# Nanobody side chains at a charged patch of YaaA

This site on the bacterial S4 domain protein YaaA posed a problem of mixed chemistry. Acidic, basic and amide side chains lay among a few hydrophobic ones, mostly on loops, and a binder covering such polar groups must compensate for the water it displaces. All structures and outcomes here were computed, and none came from an assay.

Target sequence: MKEKIFLTSEYMTLGQMLKEASIISSGGQAKWFLAENSVFVDGELENRRGRKLYSGMMIEIPSYGTYFIAKQASDAAE

Starting nanobody: QVQLVETGGGLVQAGGSLRLSCAASGNISSIYHMGWFRQAPGKQRELVAAITIRGRPVYADSVKGRFTISRDNTKGSVYLQMNSLKPEDTAVYYCAALQYYSDDSSELYWGRGTQVTVSS

Structure prediction before any mutation:
């Protein structure tokens, strides 16, 4: 399943993305989640909850889905 | 710093098996998640399998049920048992390891790769 996550600023952190996607309910849960689950940013292993995610990046989380980081609806027009 | 060395690749007939090993050296106590990736000629590198520091594995759909990843945290080693090999599995297989420092700091290390060739 693919899902778009829309930025409200230049970037969001991986921890913020996990919360925005409703995978976790608080920032404190991000450390636990990343220790228990493999996460891939543009195909590379990632475990930092502070990793900055910019428009155009793809986050894959096995068993949860694939998340595409986008500026609001402008990605669809381009 | 961490150095990774893969062994166990080679030529094998379709339906056969191989076991890849990856040995880490250097500061192995800070190694976190580990994995195996592969790259066939003319294609981008793709995930094969990864395993978390707590031992939870994940697999690419194309290898589920045929490949098994495991790790030995004491040695800083990760292994890939490859069964029921197909010609489509032919690629250079790379070991990868995350070295974790903090919420904002980690480093991903790659091995040199080992060739796996599956003949039909």
């Amino acid at each position: 399943m693919k899902e778009k996550i829309f930025l409200t600023s230049e970037y969001m952190t991986l921890g913020q993305m996990l919360k925005e996607a409703s995978i976790i309910s608080s920032g404190g849960q991000a450390k636990w989640f990343l220790a228990e689950n493999s996460v891939f940013v543009d195909g590379e292993l990632e475990n930092r909850r502070g990793r900055k995610l910019y428009s155009g990046m793809m986050i894959e989380i096995p068993s949860y889905g694939t998340y595409f980081i986008a500026k609001q609806a402008s990605d669809a027009a381009e | 710093q961490v150095q990774l060395v893969e062994t166990g690749g080679g030529l094998v007939q379709a339906g056969g098996s191989l076991r890849l090993s990856c040995a880490a050296s250097g500061n192995i106590s800070s190694i976190y998640h580990m994995g195996w990736f592969r790259q066939a000629p003319g294609k981008q590198r793709e995930l094969v399998a990864a395993i978390t520091i707590r031992g939870r594995p994940v697999y690419a759909d194309s290898v589920k049920g045929r490949f098994t990843i495991s790790r030995d945290n004491t040695k800083g080693s990760v292994y890939l048992q490859m069964n029921s090999l197909k010609p489509e599995d032919t690629a250079v297989y790379y070991c990868a390891a995350l070295q974790y420092y903090s919420d904002d700091s980690s480093e991903l290390y790659w091995g040199r790769g080992t060739q796996v060739t599956v003949s039909s």

Residues are numbered sequentially along each chain, not by an antibody scheme, and every swap was made in the binder. Initially, the binder's CDR1 and CDR2 loops met a target helix around Ala35, its framework covered target Phe40, and its CDR3 loop followed the target from Glu44 to Gly50. Each variant was built on the working design, the best so far, and compared with it.

## 1. Positions 50 and 105

With tyrosine in place of Ala50 and aspartate in place of Ser105, predicted affinity fell far below that of the working design. Ala50 in CDR2 had grazed target Ser38, Phe40 and Leu45, while Ser105 in CDR3 had grazed target Arg48. The variant could not be placed reliably. The ring may have been too bulky, but neither swap was tested alone.

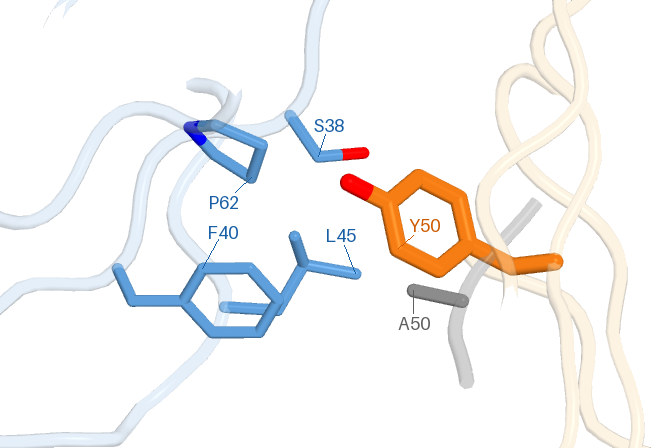
Tyrosine in place of Ala50, with the old side chain gray, the new one orange, and target Ser38, Phe40, Leu45 and Pro62 blue. Dashes in these pictures mark polar contacts in a single prediction; the text follows the consensus of the predictions, so the two can differ.

## 2. Positions 34 and 106

Set against the working design, a variant with arginine in place of Met34 and aspartate in place of Ser106 was far inferior in modelled binding. Met34 in CDR1 had scarcely reached target Leu45, whereas Ser106 in CDR3 had hydrogen-bonded to target Asn47 and Arg48. No dependable complex emerged, perhaps because one of the new charges was costly to bury.

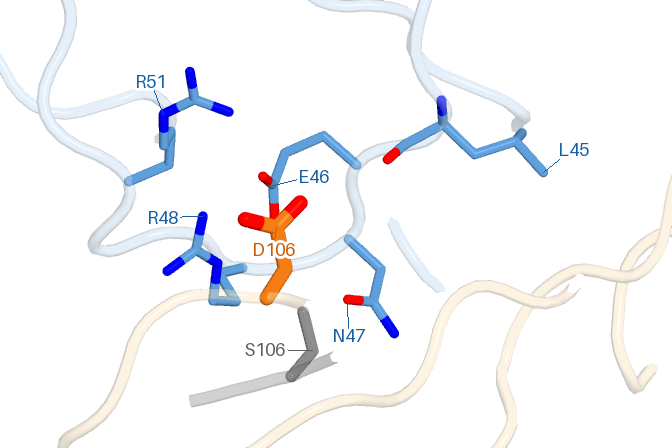
Aspartate in place of Ser106, overlaid on the earlier pose beside target Glu46, Asn47 and Arg48.

## 3. Positions 54 and 106

With tyrosine in place of Arg54 and leucine in place of Ser106, predicted recognition of the target was much poorer. Arg54 in CDR2 had rested on target Trp32 and Ala35 and formed a salt bridge with Glu36. The new arrangement was uncertain, but tyrosine lacks the charge for that bridge, and leucine lacks serine's hydrogen-bonding hydroxyl.

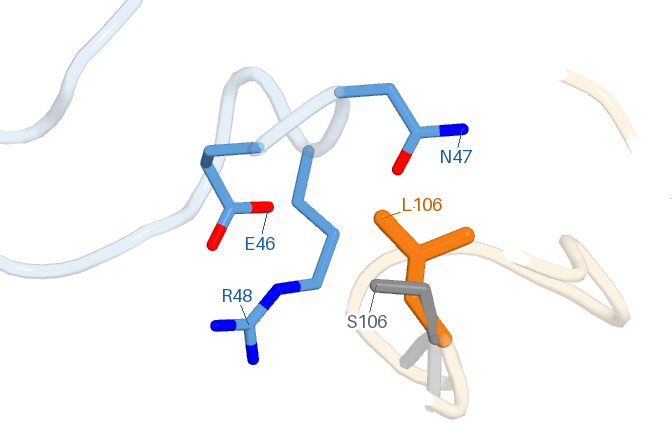
Leucine in place of Ser106, overlaid on the earlier pose beside target Glu46, Asn47 and Arg48.

## 4. Position 103

Isoleucine in place of Asp103 seemed to hurt computed binding. This CDR3 aspartate had made a salt bridge with target Arg49 and a backbone hydrogen bond with target Gly50. The variant's contacts could not be trusted, although leaving the arginine without its acidic partner was a plausible cause.

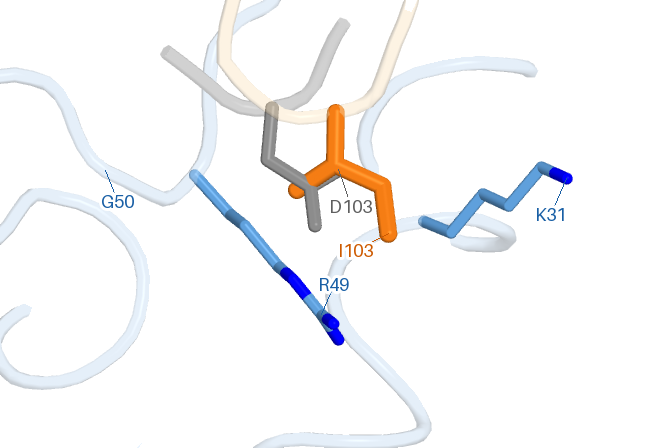
Isoleucine in place of Asp103, with target Lys31, Arg49 and Gly50.

## 5. Positions 54 and 104

According to the model, isoleucine in place of Arg54 with asparagine in place of Asp104 likely diminished binding greatly. Arg54 had paired with target Glu36, and Asp104 in CDR3 had shared a backbone hydrogen bond with target Arg48. No clear binding mode remained. Removing the salt bridge may have contributed, though the swaps could not be separated.

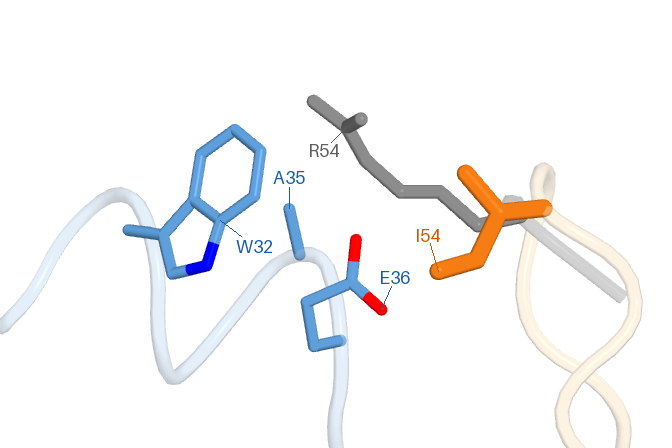
Isoleucine in place of Arg54, overlaid on the earlier pose beside target Trp32, Ala35 and Glu36.

## 6. Position 102

The binding prediction for threonine in place of Ser102 was a loss. Ser102 in CDR3 had only brushed target Arg48, and the variant's placement was doubtful, so contacts did not explain the result.

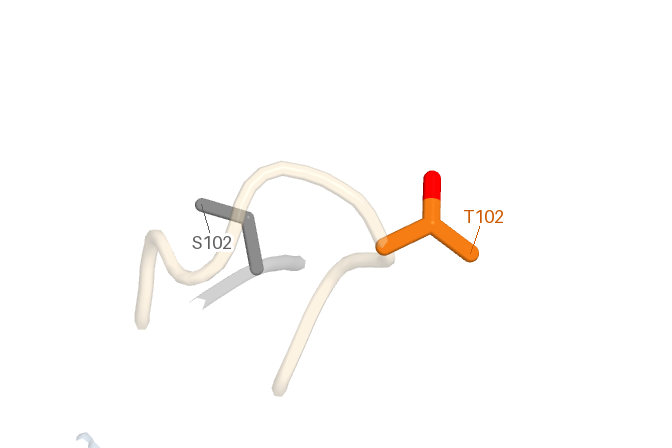
Threonine in place of Ser102, overlaid on the earlier pose, with no target residue near enough to draw.

## 7. Position 106

Threonine in place of Ser106 left predicted affinity sharply diminished. Serine had lain against target Arg48 and hydrogen-bonded to it and Asn47, while threonine gave no reliable complex. Because threonine keeps the hydroxyl and adds a methyl, the result suggested that branching close to the backbone fitted poorly here.

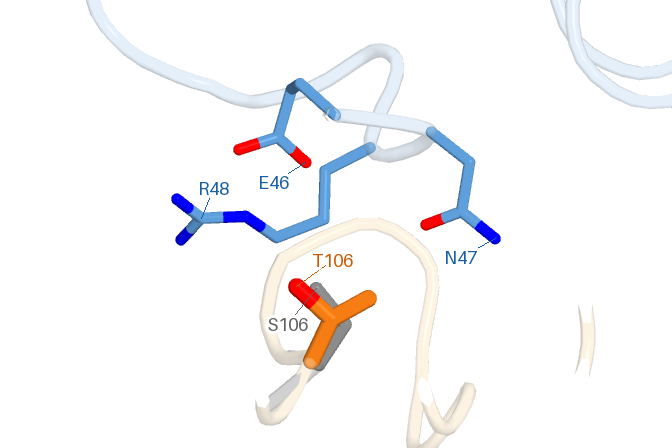
Threonine in place of Ser106, with target Glu46, Asn47 and Arg48.

## 8. Positions 32 and 103

Compared with the working design, arginine in place of Tyr32 with proline in place of Asp103 gave far inferior computed binding. Tyr32 in CDR1 had leaned on target Ala35 and Asn47, and Asp103 had held target Arg49 and Gly50. The new contacts were unresolved. Proline removes both the charge and the backbone NH, which may have mattered, but the arginine could also have been responsible.

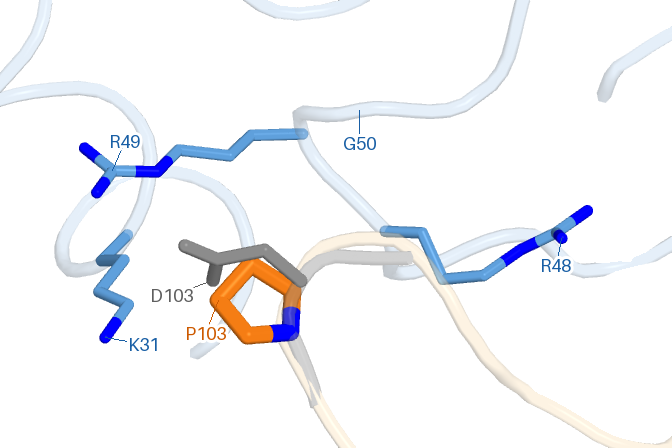
Proline in place of Asp103, overlaid on the earlier pose beside target Lys31, Arg48, Arg49 and Gly50.

## 9. Positions 33 and 106

With isoleucine in place of His33 and aspartate in place of Ser106, modelled recognition was much poorer. His33 in CDR1 had hydrogen-bonded to the backbone of target Leu34 and touched Ala35, while Ser106 had engaged target Asn47 and Arg48. Either set of bonds may have been disrupted, but there was no trustworthy structure to show which.

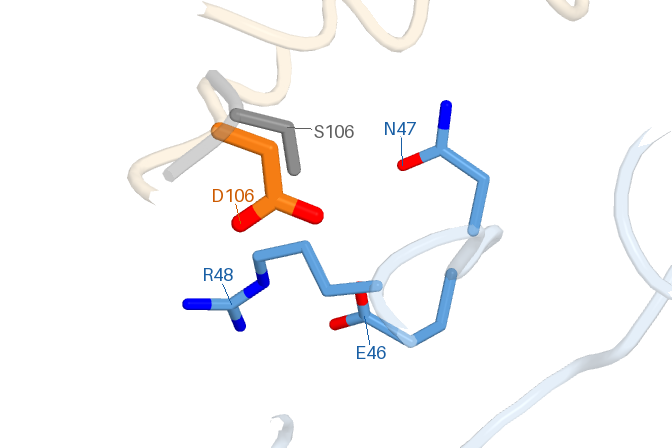
Aspartate in place of Ser106, overlaid on the earlier pose beside target Glu46, Asn47 and Arg48.

## 10. Positions 57 and 105

Alanine in place of Pro57 with asparagine in place of Ser105 seemed to help predicted binding, and both entered the working design. Before and after, position 57 in CDR2 had no lasting target contact and position 105 only skimmed target Arg48.

Elsewhere, binder His33 gained a hydrogen bond to the backbone of target Asn37 and contact with Ser38, and binder Tyr100 reached target Lys31. Binder Tyr32 eased off target Asn47, and binder Asp104 and Ser106 lost hydrogen bonds to target Arg48. The benefit may therefore have been indirect, through loop shape.

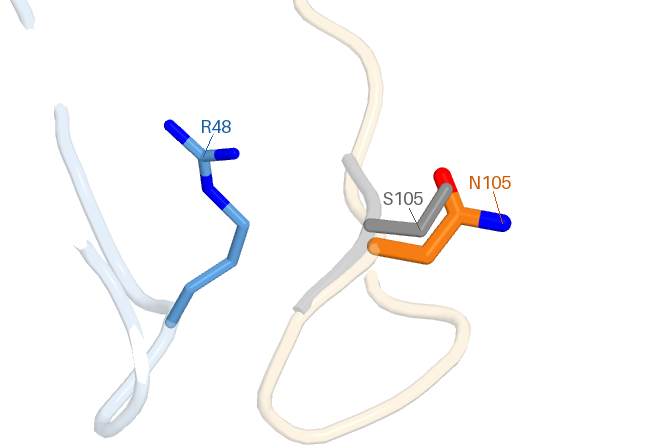
Asparagine in place of Ser105, with target Arg48.

## 11. Position 32

By the model's account, glutamine in place of Tyr32 likely enhanced binding greatly, and it was carried forward. In the working design, tyrosine had made only glancing contact with target Ala35 and Asn47. Glutamine settled against that alanine and hydrogen-bonded to the asparagine, although binder His33 lost its recently gained contacts. A slim, flexible amide apparently suited this partly polar spot better than a ring.

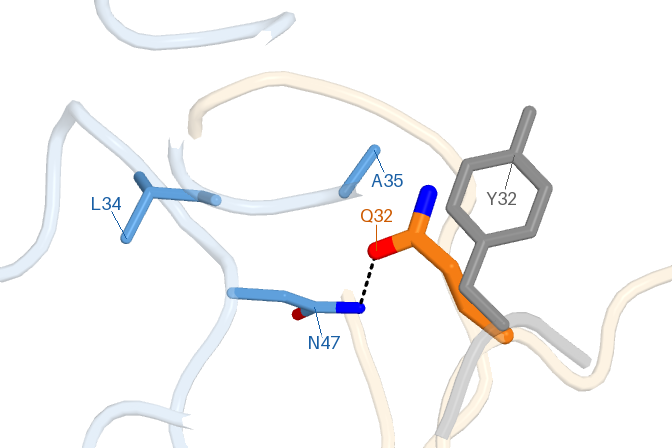
Glutamine in place of Tyr32, with target Leu34, Ala35 and Asn47.

## 12. Position 98

The computed binding call for valine in place of Leu98 was a large loss. This CDR3 leucine had spanned target Leu45, Glu46 and Asn47, of which valine reached only Leu45. Binder Val58 also lost contact with target Phe40. Valine is hydrophobic too, but was probably too short to fill the space.

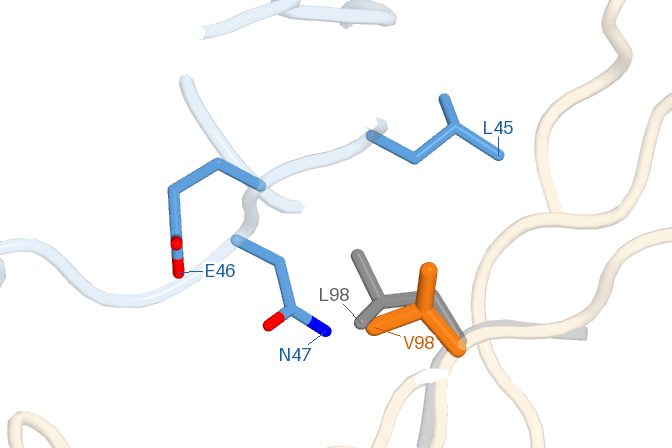
Valine in place of Leu98, with target Leu45, Glu46 and Asn47.

## 13. Positions 58 and 98

With methionine in place of Val58 and tyrosine in place of Leu98, expected affinity dropped steeply. Val58 in CDR2 had sat against target Phe40 and Pro62, and Leu98 against target Leu45 through Asn47. The variant found no convincing fit, possibly because one or both larger side chains crowded the interface.

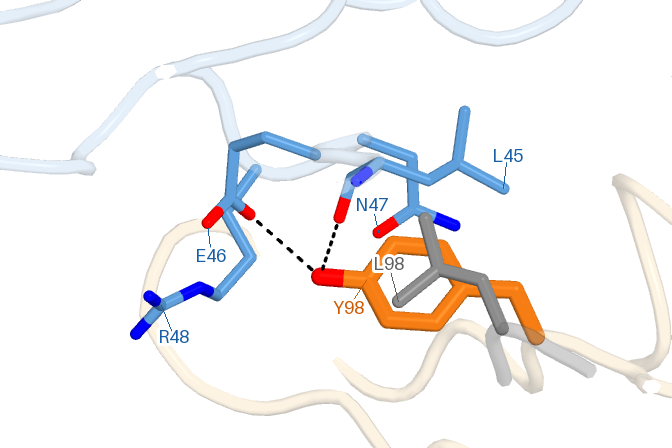
Tyrosine in place of Leu98, with target Leu45, Glu46, Asn47 and Arg48.

## 14. Positions 99 and 106

Set against the working design, glutamate in place of Gln99 with asparagine in place of Ser106 gave superior predicted binding, and both were kept. Position 99 in CDR3 retained its backbone hydrogen bond to target Asn47. Ser106 had by now regained its bond to target Arg48 alongside that to Asn47, and asparagine preserved these while also bonding to target Glu46.

Binder His33 also gained packing against target Asn47, as did framework Phe37 against target Phe40. The new amide, able to donate and accept hydrogen bonds farther out than serine, was a plausible contributor, but its effect was not isolated.

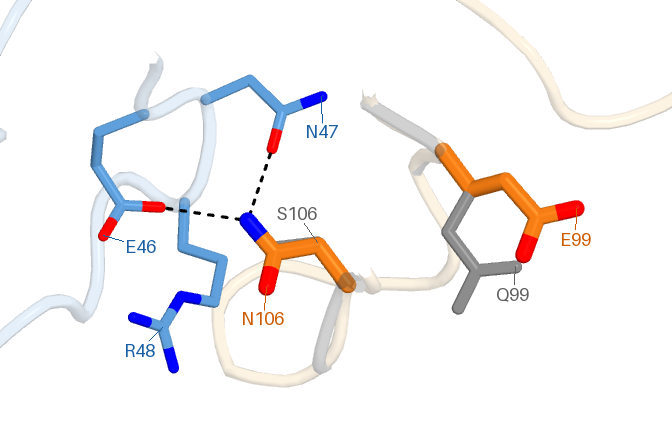
Asparagine in place of Ser106 and glutamate in place of Gln99, with target Glu46, Asn47 and Arg48.

## 15. Position 106

With glycine in place of Asn106, computed recognition was poorer. The hydrogen bonds to target Glu46, Asn47 and Arg48 vanished, leaving only faint contact with that arginine, and binder Thr52 drew away from target Glu36. This lone swap supported the inference that the asparagine side chain contributed.

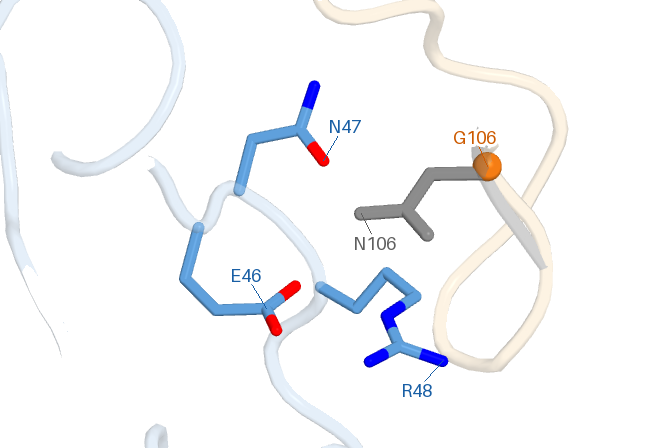
Glycine in place of Asn106, with target Glu46, Asn47 and Arg48.

## 16. Position 102

Arginine in place of Ser102 seemed to hurt modelled binding severely. Serine had lightly touched target Arg48, and arginine found no steady partner. Binder Tyr101 gained contact with target Asn47 and Arg48, but binder Tyr100 left target Lys31 and Asn47, and binder His33 also left that asparagine. Together with the threonine result, this suggested that a small residue here helped preserve the shape of CDR3.

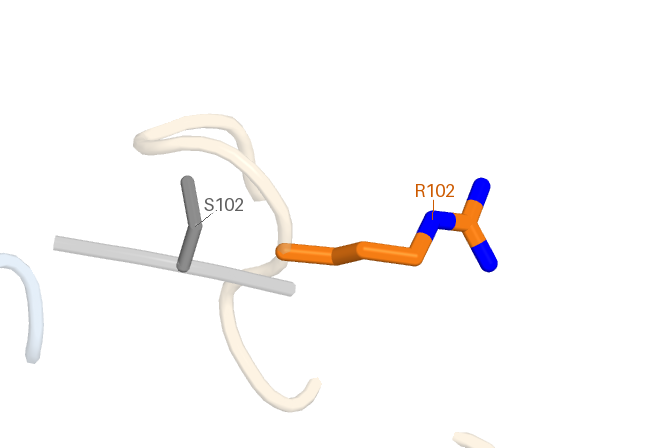
Arginine in place of Ser102, with no target residue near enough to draw.

## 17. Positions 100 and 106

The model indicated that lysine in place of Tyr100 with tyrosine in place of Asn106 likely weakened binding greatly. Tyr100 in CDR3 had lain against target Lys31 and Asn47, whereas lysine put a like charge near that target lysine. Tyr106 touched target Asn47 and Arg48 without asparagine's hydrogen bonds.

Binder Gln32 and Glu99 also lost their bonds to target Asn47, although binder His33 gained contacts. Repulsion and lost hydrogen bonding could both have played a part.

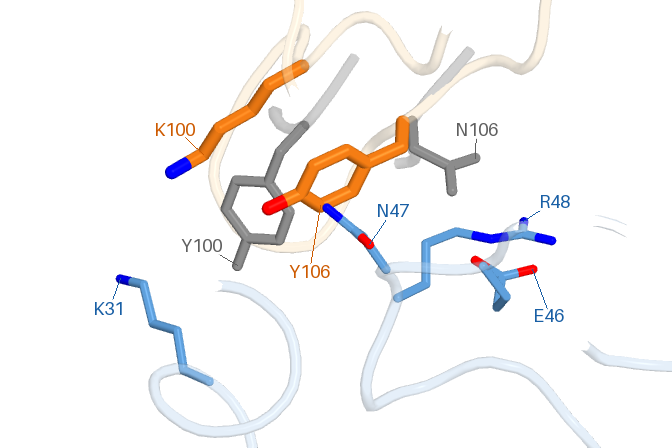
Tyrosine in place of Asn106 and lysine in place of Tyr100, with target Lys31, Glu46, Asn47 and Arg48.

## 18. Positions 99 and 106

The binding prediction for aspartate in place of Glu99 with glutamine in place of Asn106 was a loss. Asp99 gave up the backbone hydrogen bond to target Asn47. Gln106 bonded to target Glu46 and the backbone of Leu45 and Asn47, but no longer to Arg48.

Binder His33 gained contacts, while binder Gln32 slipped off target Ala35 and framework Phe37 off target Phe40 and Leu45. Both swaps preserved functional groups, so side-chain length probably mattered at one position or both.

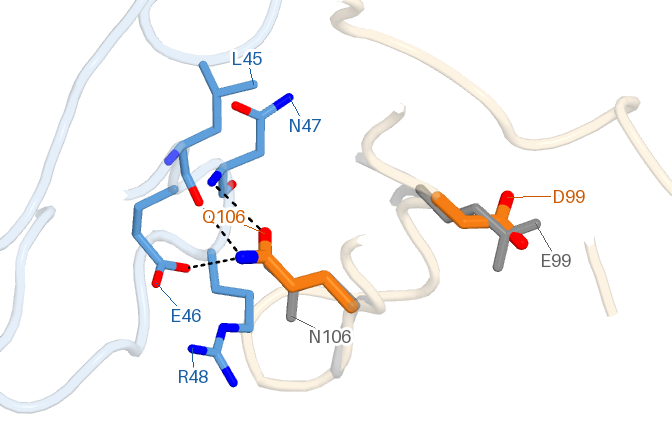
Glutamine in place of Asn106 and aspartate in place of Glu99, with target Leu45, Glu46, Asn47 and Arg48.

## The final design and what YaaA favored

Variant 14 was the best overall, with predicted binding far better than at the start. It carried the new residues Gln32, Ala57, Glu99, Asn105 and Asn106.

Final nanobody: QVQLVETGGGLVQAGGSLRLSCAASGNISSIQHMGWFRQAPGKQRELVAAITIRGRAVYADSVKGRFTISRDNTKGSVYLQMNSLKPEDTAVYYCAALEYYSDDNNELYWGRGTQVTVSS

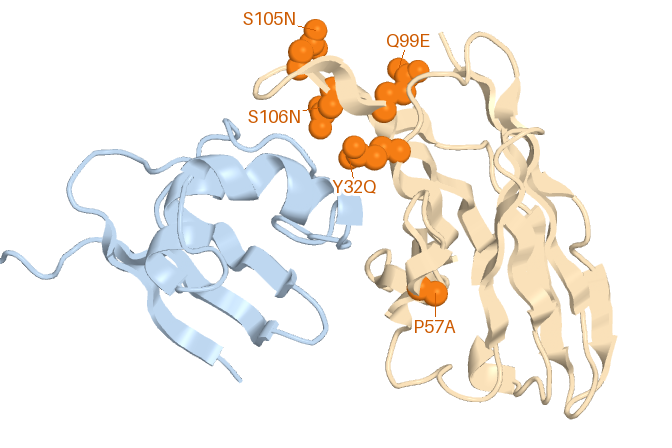
The final complex, with the target pale blue, the binder pale orange and side chains that differ from the start as orange spheres.

The predictions favored a binder that surrounded target Asn47 and its neighbors with closely fitted side chains. On the binder, that meant hydrogen-bonding amides at Gln32 and Asn106, the hydrophobic reach of Leu98, a backbone bond from Glu99 and the uncharged ring of Tyr100. Ala57 and Asn105 were favored as a pair, without a direct contact explanation.

Around that center, the modelled interface matched charges: binder Arg54 with target Glu36, binder Asp103 with target Arg49, and framework Arg45 with target Glu44. Binder His33 held the backbone of target Leu34, while binder Phe37, Leu47 and Val58 gave target Phe40 hydrophobic cover. Of these, only Asp103 was swapped alone.

Predictions for single swaps argued against shortening binder Leu98, enlarging Ser102, making Asp103 hydrophobic, or using threonine or glycine at 106. Less conclusively, paired swaps disfavored losing the charge at binder position 54, adding bulk at 50, 58 or 98, placing a positive charge at 100, or putting an acidic or larger side chain at 106.